# A Minibinder on a Histidine Kinase: Reading the Interface One Replacement at a Time

## The two chains

The target is a histidine kinase from Burkholderia, and the chain shown may be only one domain of it. Histidine kinases are signalling proteins that pass on a message by phosphorylating one of their own histidines.

Target sequence: MKSCRHSSRRSARGSAMRCPMRKQRFSWRWSAVERTRPLSGNVHVRGAGNSAARIRMRTTKVIEETIIGNRSHVTEAPCDDPAQAIAAVERLNGRDRSTVALDANDATVMTIGGGHDGRYVVFIASEIDAALLNLTTPEAPADDVIELVTGGQRGSYSARQCVDRATATQAAAYFVSTGGADPRLCWQPG

The binder is a minibinder of 63 residues, built mainly from short strands joined by loops.

Starting binder sequence: MASPIAIFRDEGKRYTLIQNEDGNATVLPLDPDDDNSIFPRYRYRPEITEDGDIILYPVEELE

Here is the predicted structure of the unmutated complex.
């Protein structure tokens, strides 16, 4: 019968090895965004060719995340055809594929999350002026909450902050062509 | 209603942080994996502290 809990405790602790998962920490301050002016500004004359008349001057990358076990795998491909963005949105399933991002110029990004039951969240964020736009469904019930997986993580979202597939793909196609928010859709500042 | 957060950077890599209605957050990497990055290689459960720091907890294997 083993009765020496205190002595066993001391000896075992001295020789025991642990390899725990370490929490990852980085410091980022959430600050109130102070805008000096409206977002105007991810469009300007490019270097090569340097034509002010380039109406679709955005080069967009499609960024897709796949979750395998406890790992996140992120890939990117060039995107200059809205059909590629639409296909990426349609690959979302709200499980192992729950995030697509469209990167217009390294500083303006549309993020599309979800895909379960044809429900999505869509955001446009810009580092240039710290602007943020949420795509919304204003007619949805104000108190309704939808559970979605985004970035491989389950979360609760207002039904008004969720859109259907047709709306998400329309927003994505417009963003690929313009780098901006489709004015026919309902955007709310964040 | 959730209030998404702006793009942030860590060691030259870009991320989007999205806060949901529960006050929890999701970190979405914007740059492809490389062997030296720990964000794109692991799924994380973020926690935003009262001081505005972000602590990432590696998620154990899902069922």
């Amino acid at each position: 019968m083993k009765s020496c809990r205190h002595s066993s405790r001391r000896s075992a602790r001295g020789s025991a090895m642990r390899c725990p998962m370490r929490k990852q920490r980085f410091s980022w301050r959430w600050s109130a965004v102070e805008r000096t002016r409206p977002l105007s500004g991810n469009v300007h004359v490019r270097g090569a060719g340097n034509s002010a008349a380039r109406i679709r001057m955005r080069t967009t990358k499609v960024i897709e995340e796949t979750i395998i076990g406890n790992r996140s795998h992120v890939t990117e491909a060039p995107c200059d055809d809205p059909a590629q963005a639409i296909a990426a949105v349609e690959r979302l399933n709200g499980r192992d594929r729950s995030t697509v991002a469209l990167d217009a110029n390294d500083a303006t990004v549309m993020t599309i999350g979800g895909g379960h039951d044809g429900r999505y969240v869509v955001f446009i964020a810009s580092e240039i002026d710290a602007a943020l736009l949420n795509l919304t469904t204003p007619e949805a019930p104000a108190d309704d909450v939808i559970e979605l997986v985004t970035g491989g993580q389950r979360g609760s979202y207002s039904a008004r902050q969720c859109v259907d597939r047709a709306t998400a793909t329309q927003a994505a196609a417009y963003f690929v062509s313009t780098g901006g928010a489709d004015p026919r859709l309902c955007w709310q500042p964040g | 209603m959730a209030s998404p957060i702006a793009i942030f950077r860590d060691e030259g890599k870009r991320y989007t942080l999205i806060q949901n209605e529960d006050g929890n957050a999701t970190v979405l990497p914007l740059d492809p994996d490389d062997d030296n990055s720990i964000f794109p290689r692991y799924r994380y459960r973020p926690e935003i502290t009262e001081d505005g720091d972000i602590i990432l907890y590696p998620v154990e294997e899902l069922e």

Every structure described here is modelled, and every verdict of better or worse binding rests on a computed prediction about the interface, not on a measurement. Whether any of these binders holds the target in reality is unknown.

## The target site

The site on the target is mostly strands, with a few loops and a short helical stretch at M21 and R22. It mixes several kinds of chemistry. W28 and W30 offer broad aromatic surfaces, with R29 between them. V109, F123, A125 and L132 are nonpolar. D103, D106 and E127 carry negative charge, while K61, R71 and R154 carry positive charge. The run from Q153 to S158 is largely polar but includes the aromatic Y157.

Each mutant below is compared with the template, the best design so far. A replacement joins the template only if the mutant is predicted to bind better. The starting binder has no confidently modelled pose on the target, so the first comparisons cannot be read from contacts.

## Strands 1 and 2 and the long loop

The first mutant carries I18→H, in the binder's strand 2. With I18→H, the binder is expected to bind less tightly, and the template keeps I18. Neither version has a reliable pose, so no contact accounts for the result. One possible reason is that a polar ring replaces a purely nonpolar side chain.

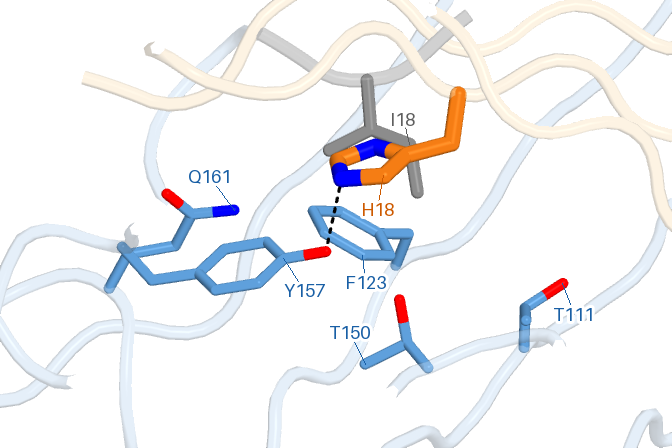
Close-up of I18→H, with the old side chain in gray, the new one in orange and target residues T111, F123, T150, Y157 and Q161 in blue. Each close-up shows one of several predicted models, with close polar atoms joined by dashes; the text goes by what most predictions agree on, which may be fewer bonds.

It is I5→D, in the binder's strand 1, that is evaluated next, and the resulting mutant is predicted to be a looser binder than the template. I5 stays. Again there is no dependable pose before or after. The change puts a negative charge where a nonpolar side chain was, which may be costly if this position is buried.

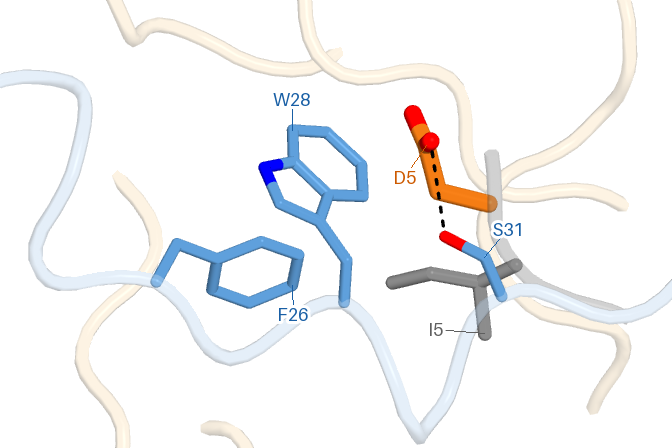
Close-up of I5→D, with the old binder laid onto the new pose and target residues F26, W28 and S31 drawn.

The next replacement, P40→N, lies in the binder's long loop. Under P40→N, predicted binding to the target is worse, so P40 is retained. The contacts are unknown on both sides of the comparison. Asparagine is more polar than proline and lacks its rigid ring, and either difference could matter.

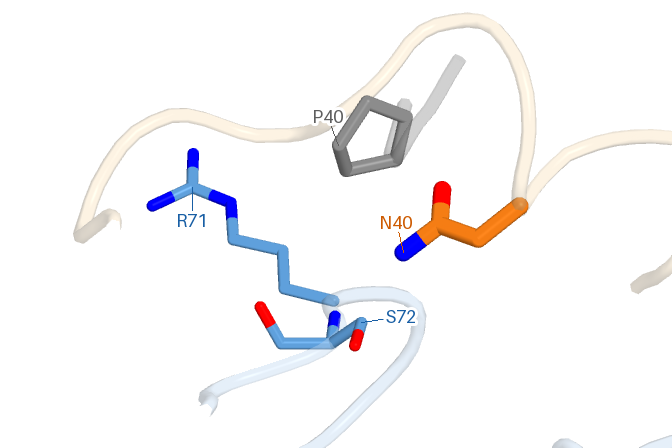
Close-up of P40→N, with the old binder laid onto the new pose and target residues R71 and S72 drawn.

One residue along the same loop is R41→I. After this replacement, the predicted affinity for the target is about the same, and the template stays as it was. With no confident pose, the cautious inference is that the positive charge of R41 is not essential to the prediction.

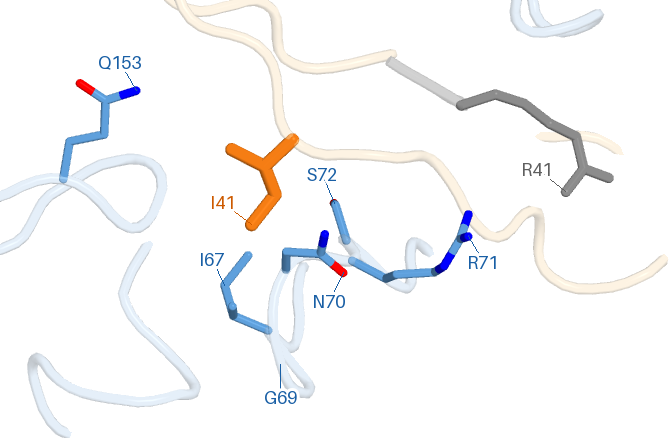
Close-up of R41→I, with the old binder laid onto the new pose and target residues I67, G69, N70, R71, S72 and Q153 drawn.

## Strand 1 beside the tryptophans and V109

Binding is next evaluated for F8→I, in the binder's strand 1, and the replacement is predicted to help. I8 enters the template. The contacts of F8 are not known, but I8 lies against the target's W28 and W30. A smaller nonpolar side chain may fit beside these large rings more easily than another aromatic ring does.

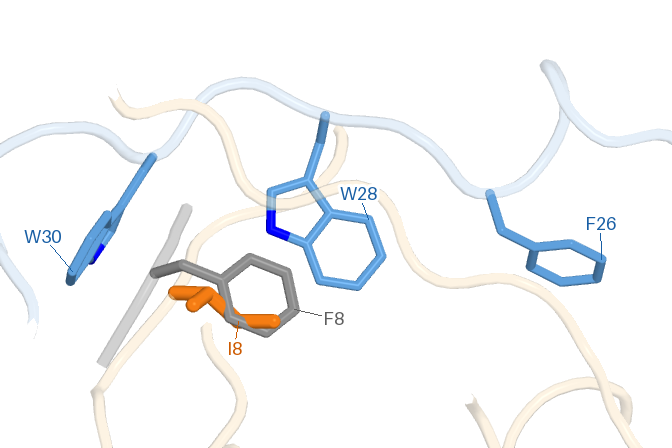
Close-up of F8→I, with target residues F26, W28 and W30 drawn.

Its neighbor is changed next. With I7→L, the binder is expected to bind less tightly, so I7 remains. In the template, I7 packs against the target's V109, A125, S126 and E127. L7 keeps V109 and E127 and adds A107, but loses A125 and S126. The pose also moves: the binder's S3, R9 and R14 gain hydrogen bonds, while L28 gives up its packing on T99 and T111, and D33 loses a backbone pairing with V74. Leucine and isoleucine are equally nonpolar and alike in size, so the loss probably reflects the altered fit, not the type of side chain.

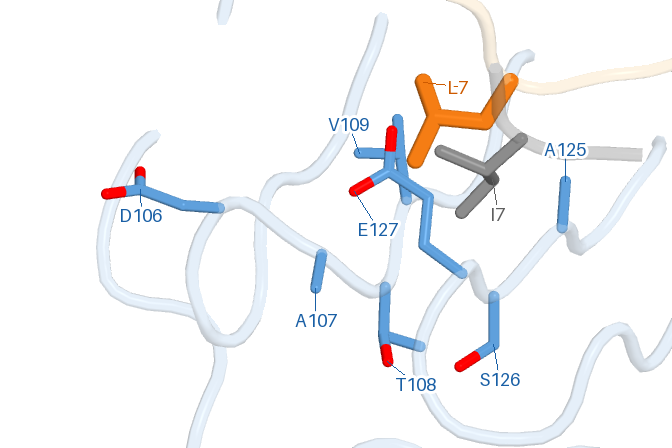
Close-up of I7→L, with target residues D106, A107, T108, V109, A125, S126 and E127 drawn.

## Strands 2 and 3 beside Q153 to Y157

It is A25→E, in the binder's strand 3, that is evaluated now, and the mutant is predicted to be a far looser binder than the template. A25 stays. This alanine only grazes the target's Q153, and with glutamate the model no longer settles on a confident pose. A longer, charged side chain may be poorly tolerated here, though no contact shows why.

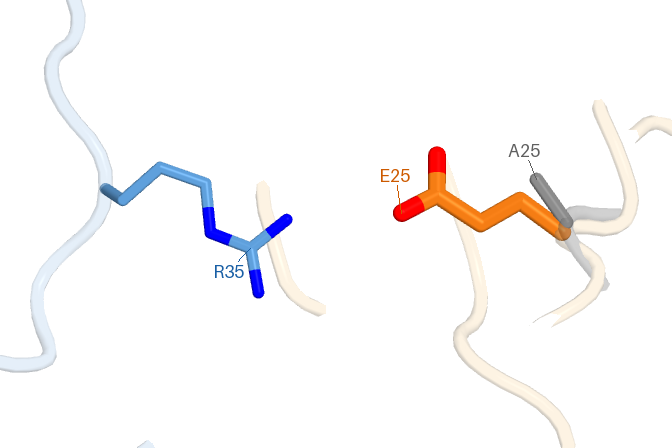
Close-up of A25→E, with the mutant laid onto the earlier design's pose and target residue R35 drawn.

In the binder's strand 2, the next replacement is N20→H. Under N20→H, predicted binding is better, and H20 joins the template. The local contacts would suggest the opposite. N20 packs on G155 and hydrogen-bonds to Y157 and to the backbone of S156, whereas H20 only brushes Y157. Elsewhere, R9 gains a hydrogen bond to the backbone of D106 and T26 gains one to Q153, but T16, V27 and L28 lose contacts, and R14 comes near the like-charged K61. These mixed changes do not explain the improvement.

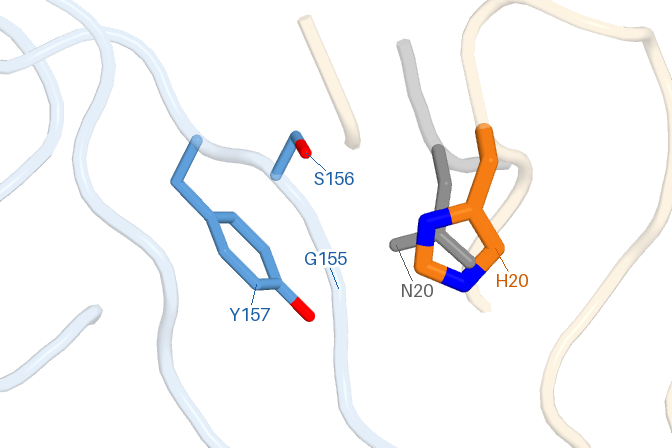
Close-up of N20→H, with target residues G155, S156 and Y157 drawn.

The same position is then tested with an acid. After H20→D, the predicted affinity is lower, and H20 is kept. D20 actually packs on more of the target, touching G155, S156 and Y157, and the binder's I18 and E21 gain contacts too. In exchange, A2 loses its packing on Y157 and its backbone hydrogen bond to Q161, and T26 loses its bond to Q153. Those losses may outweigh the gains.

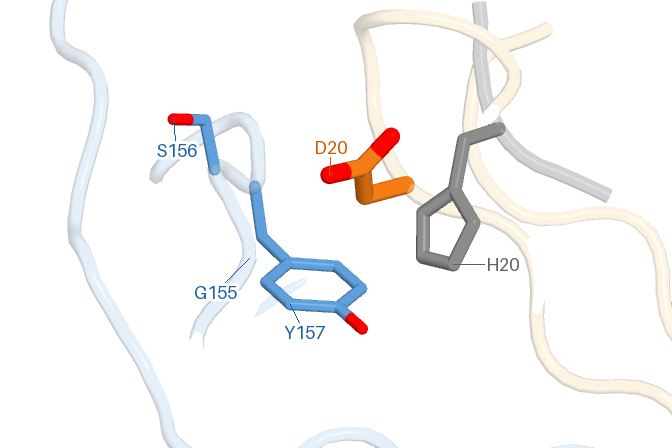
Close-up of H20→D, with target residues G155, S156 and Y157 drawn.

## Strand 1 at L132 and strand 4 at R154

Binding is evaluated for I5→N, back in the binder's strand 1, and the replacement is predicted to hurt badly. I5 remains. It makes only a light contact with the target's L132, and the asparagine mutant has no confident pose. As with aspartate at this position, a polar group replaces a nonpolar one, which may be the common problem.

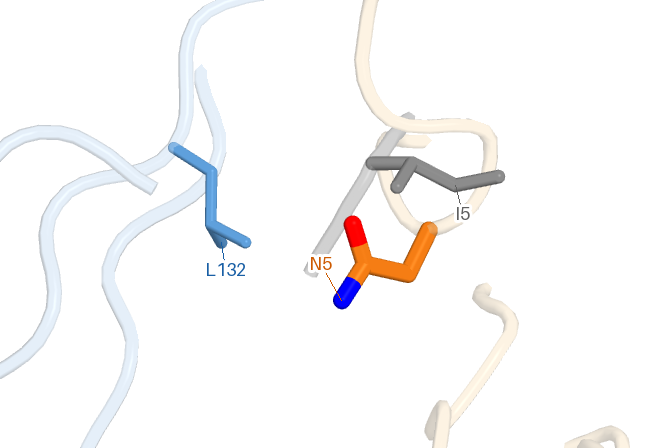
Close-up of I5→N, with target residue L132 drawn.

In the binder's strand 4, the replacement is R43→Q. With it, the binder is expected to bind less tightly, so R43 stays. R43 hydrogen-bonds to the target's Q153 and to the backbone of R154; Q43 keeps only the second bond. The pose shifts, with I5 and H20 gaining packing while P4 loses its contacts with F123 and L132, and R9 its bond to D106. The shorter glutamine probably cannot serve both partners as arginine does.

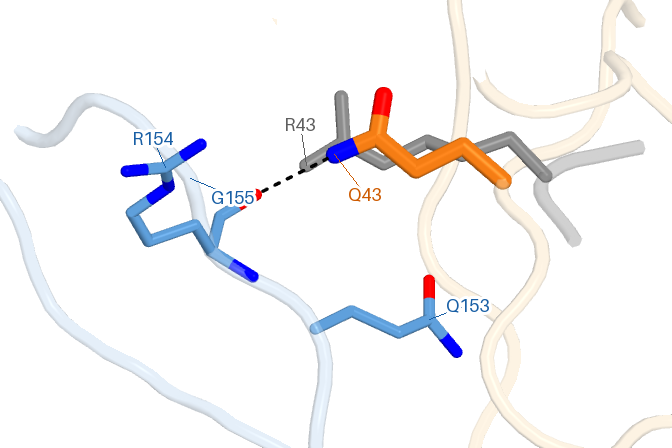
Close-up of R43→Q, with target residues Q153, R154 and G155 drawn.

## The loop at R29 and strand 2 at Y157

It is D51→T, in a binder loop, that is evaluated here, and the mutant is predicted to be about as tight a binder as the template. D51 is kept. D51 forms a salt bridge with the target's R29, while T51 has no steady contact, and N36 also stops packing on R71. The salt bridge therefore seems to add little to the prediction in this setting.

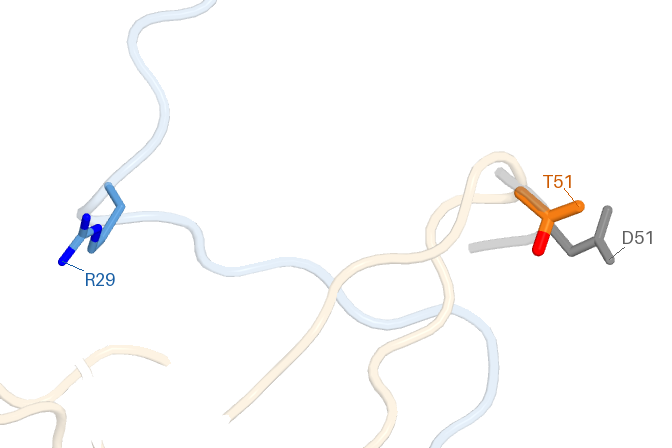
Close-up of D51→T, with target residue R29 drawn.

A large aromatic residue comes next, in strand 2. Under H20→W, predicted binding is far worse, and H20 holds its place. The template's light touch on Y157 gives way to a model with no confident pose. Tryptophan's bulk may be too much for this position, but there are no new contacts to confirm it.

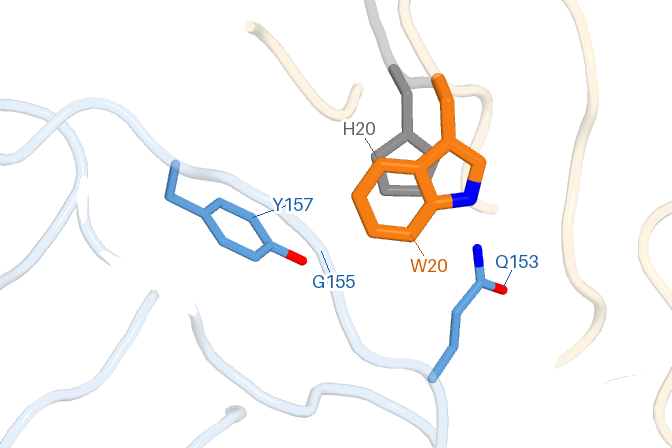
Close-up of H20→W, with target residues Q153, G155 and Y157 drawn.

## Strand 5 at R29 and strand 1 at A125

After D53→E, in the binder's strand 5, the predicted affinity is higher, and E53 enters the template. D53 packs on the target's W28 and R29, yet E53 shows no steady contact in its place. The gains are elsewhere: M1 packs on V145, A2 pairs backbone to backbone with S156, and R41 packs on N70, against the loss of N36 on R71. The improvement may come from this resettling, since the negative charge itself is unchanged.

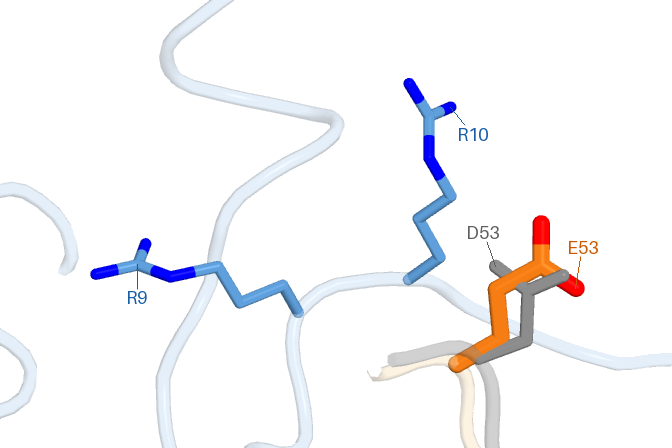
Close-up of D53→E, with the old binder laid onto the new pose and target residues R9 and R10 drawn.

Binding is evaluated once more for I7→L, now in a template that also carries H20 and E53, and this time the replacement is predicted to help. L7 is carried forward. I7 packs on V109, A125 and E127; L7 gives up V109 but holds A125 and E127 and adds S126. R9 also gains a salt bridge with D106. In the earlier attempt leucine lost A125, so keeping that nonpolar contact may be part of the difference.

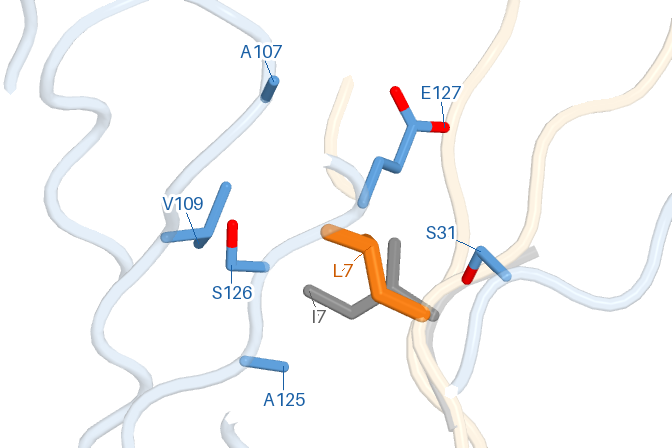
Close-up of I7→L, with the old binder laid onto the new pose and target residues S31, A107, V109, A125, S126 and E127 drawn.

## The assembled interface

The best design overall is this last mutant, which combines F8→I, N20→H, D53→E and I7→L. It is predicted to bind far better than the starting binder, and its modelled interface is confident.

Final binder sequence: MASPIALIRDEGKRYTLIQHEDGNATVLPLDPDDDNSIFPRYRYRPEITEDGEIILYPVEELE

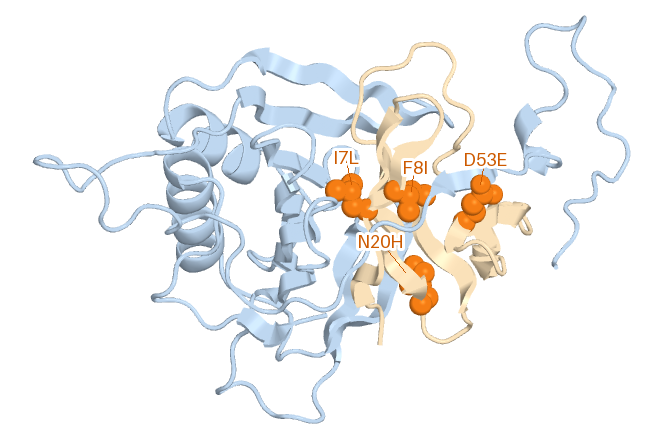
The whole final complex, with the target in pale blue, the binder in pale orange and the side chains that differ from the start shown as orange spheres.

## What this target wants from a binder

The predictions favor nonpolar side chains along the binder's strand 1. Position 8 does better with isoleucine than with phenylalanine, and in the final model it rests on W28. Position 7 suits leucine beside A125, but only in the later template, so that preference depends on its surroundings. Position 5 is best left as isoleucine, since both polar replacements are predicted to weaken binding. In strand 2, I18 packs on F123 and T150 in the final model, consistent with the poor showing of histidine there.

Charge is favored where it has a partner. R9 and R14 both meet the acidic D106, with E127 and D103 close by as further partners. R43 reaches Q153 and the backbone of R154, and its replacement by glutamine is predicted to cost affinity. E53 forms a salt bridge with R29 in the final model, although it had no steady contact when first introduced. Not every such pair counts equally, as D51 shows.

In the long loop, P40 is worth keeping, and it packs on I67, N70, R71 and S72 in the final model. R41 appears more open to change, though it was tested only before a confident pose existed.

The predictions advise against glutamate at position 25 and tryptophan at position 20. At position 20 histidine is preferred over asparagine, aspartate and tryptophan, for reasons the contacts do not reveal. The broader lesson is to judge a replacement by the whole modelled interface, because a local contact gained or lost often fails to forecast the result.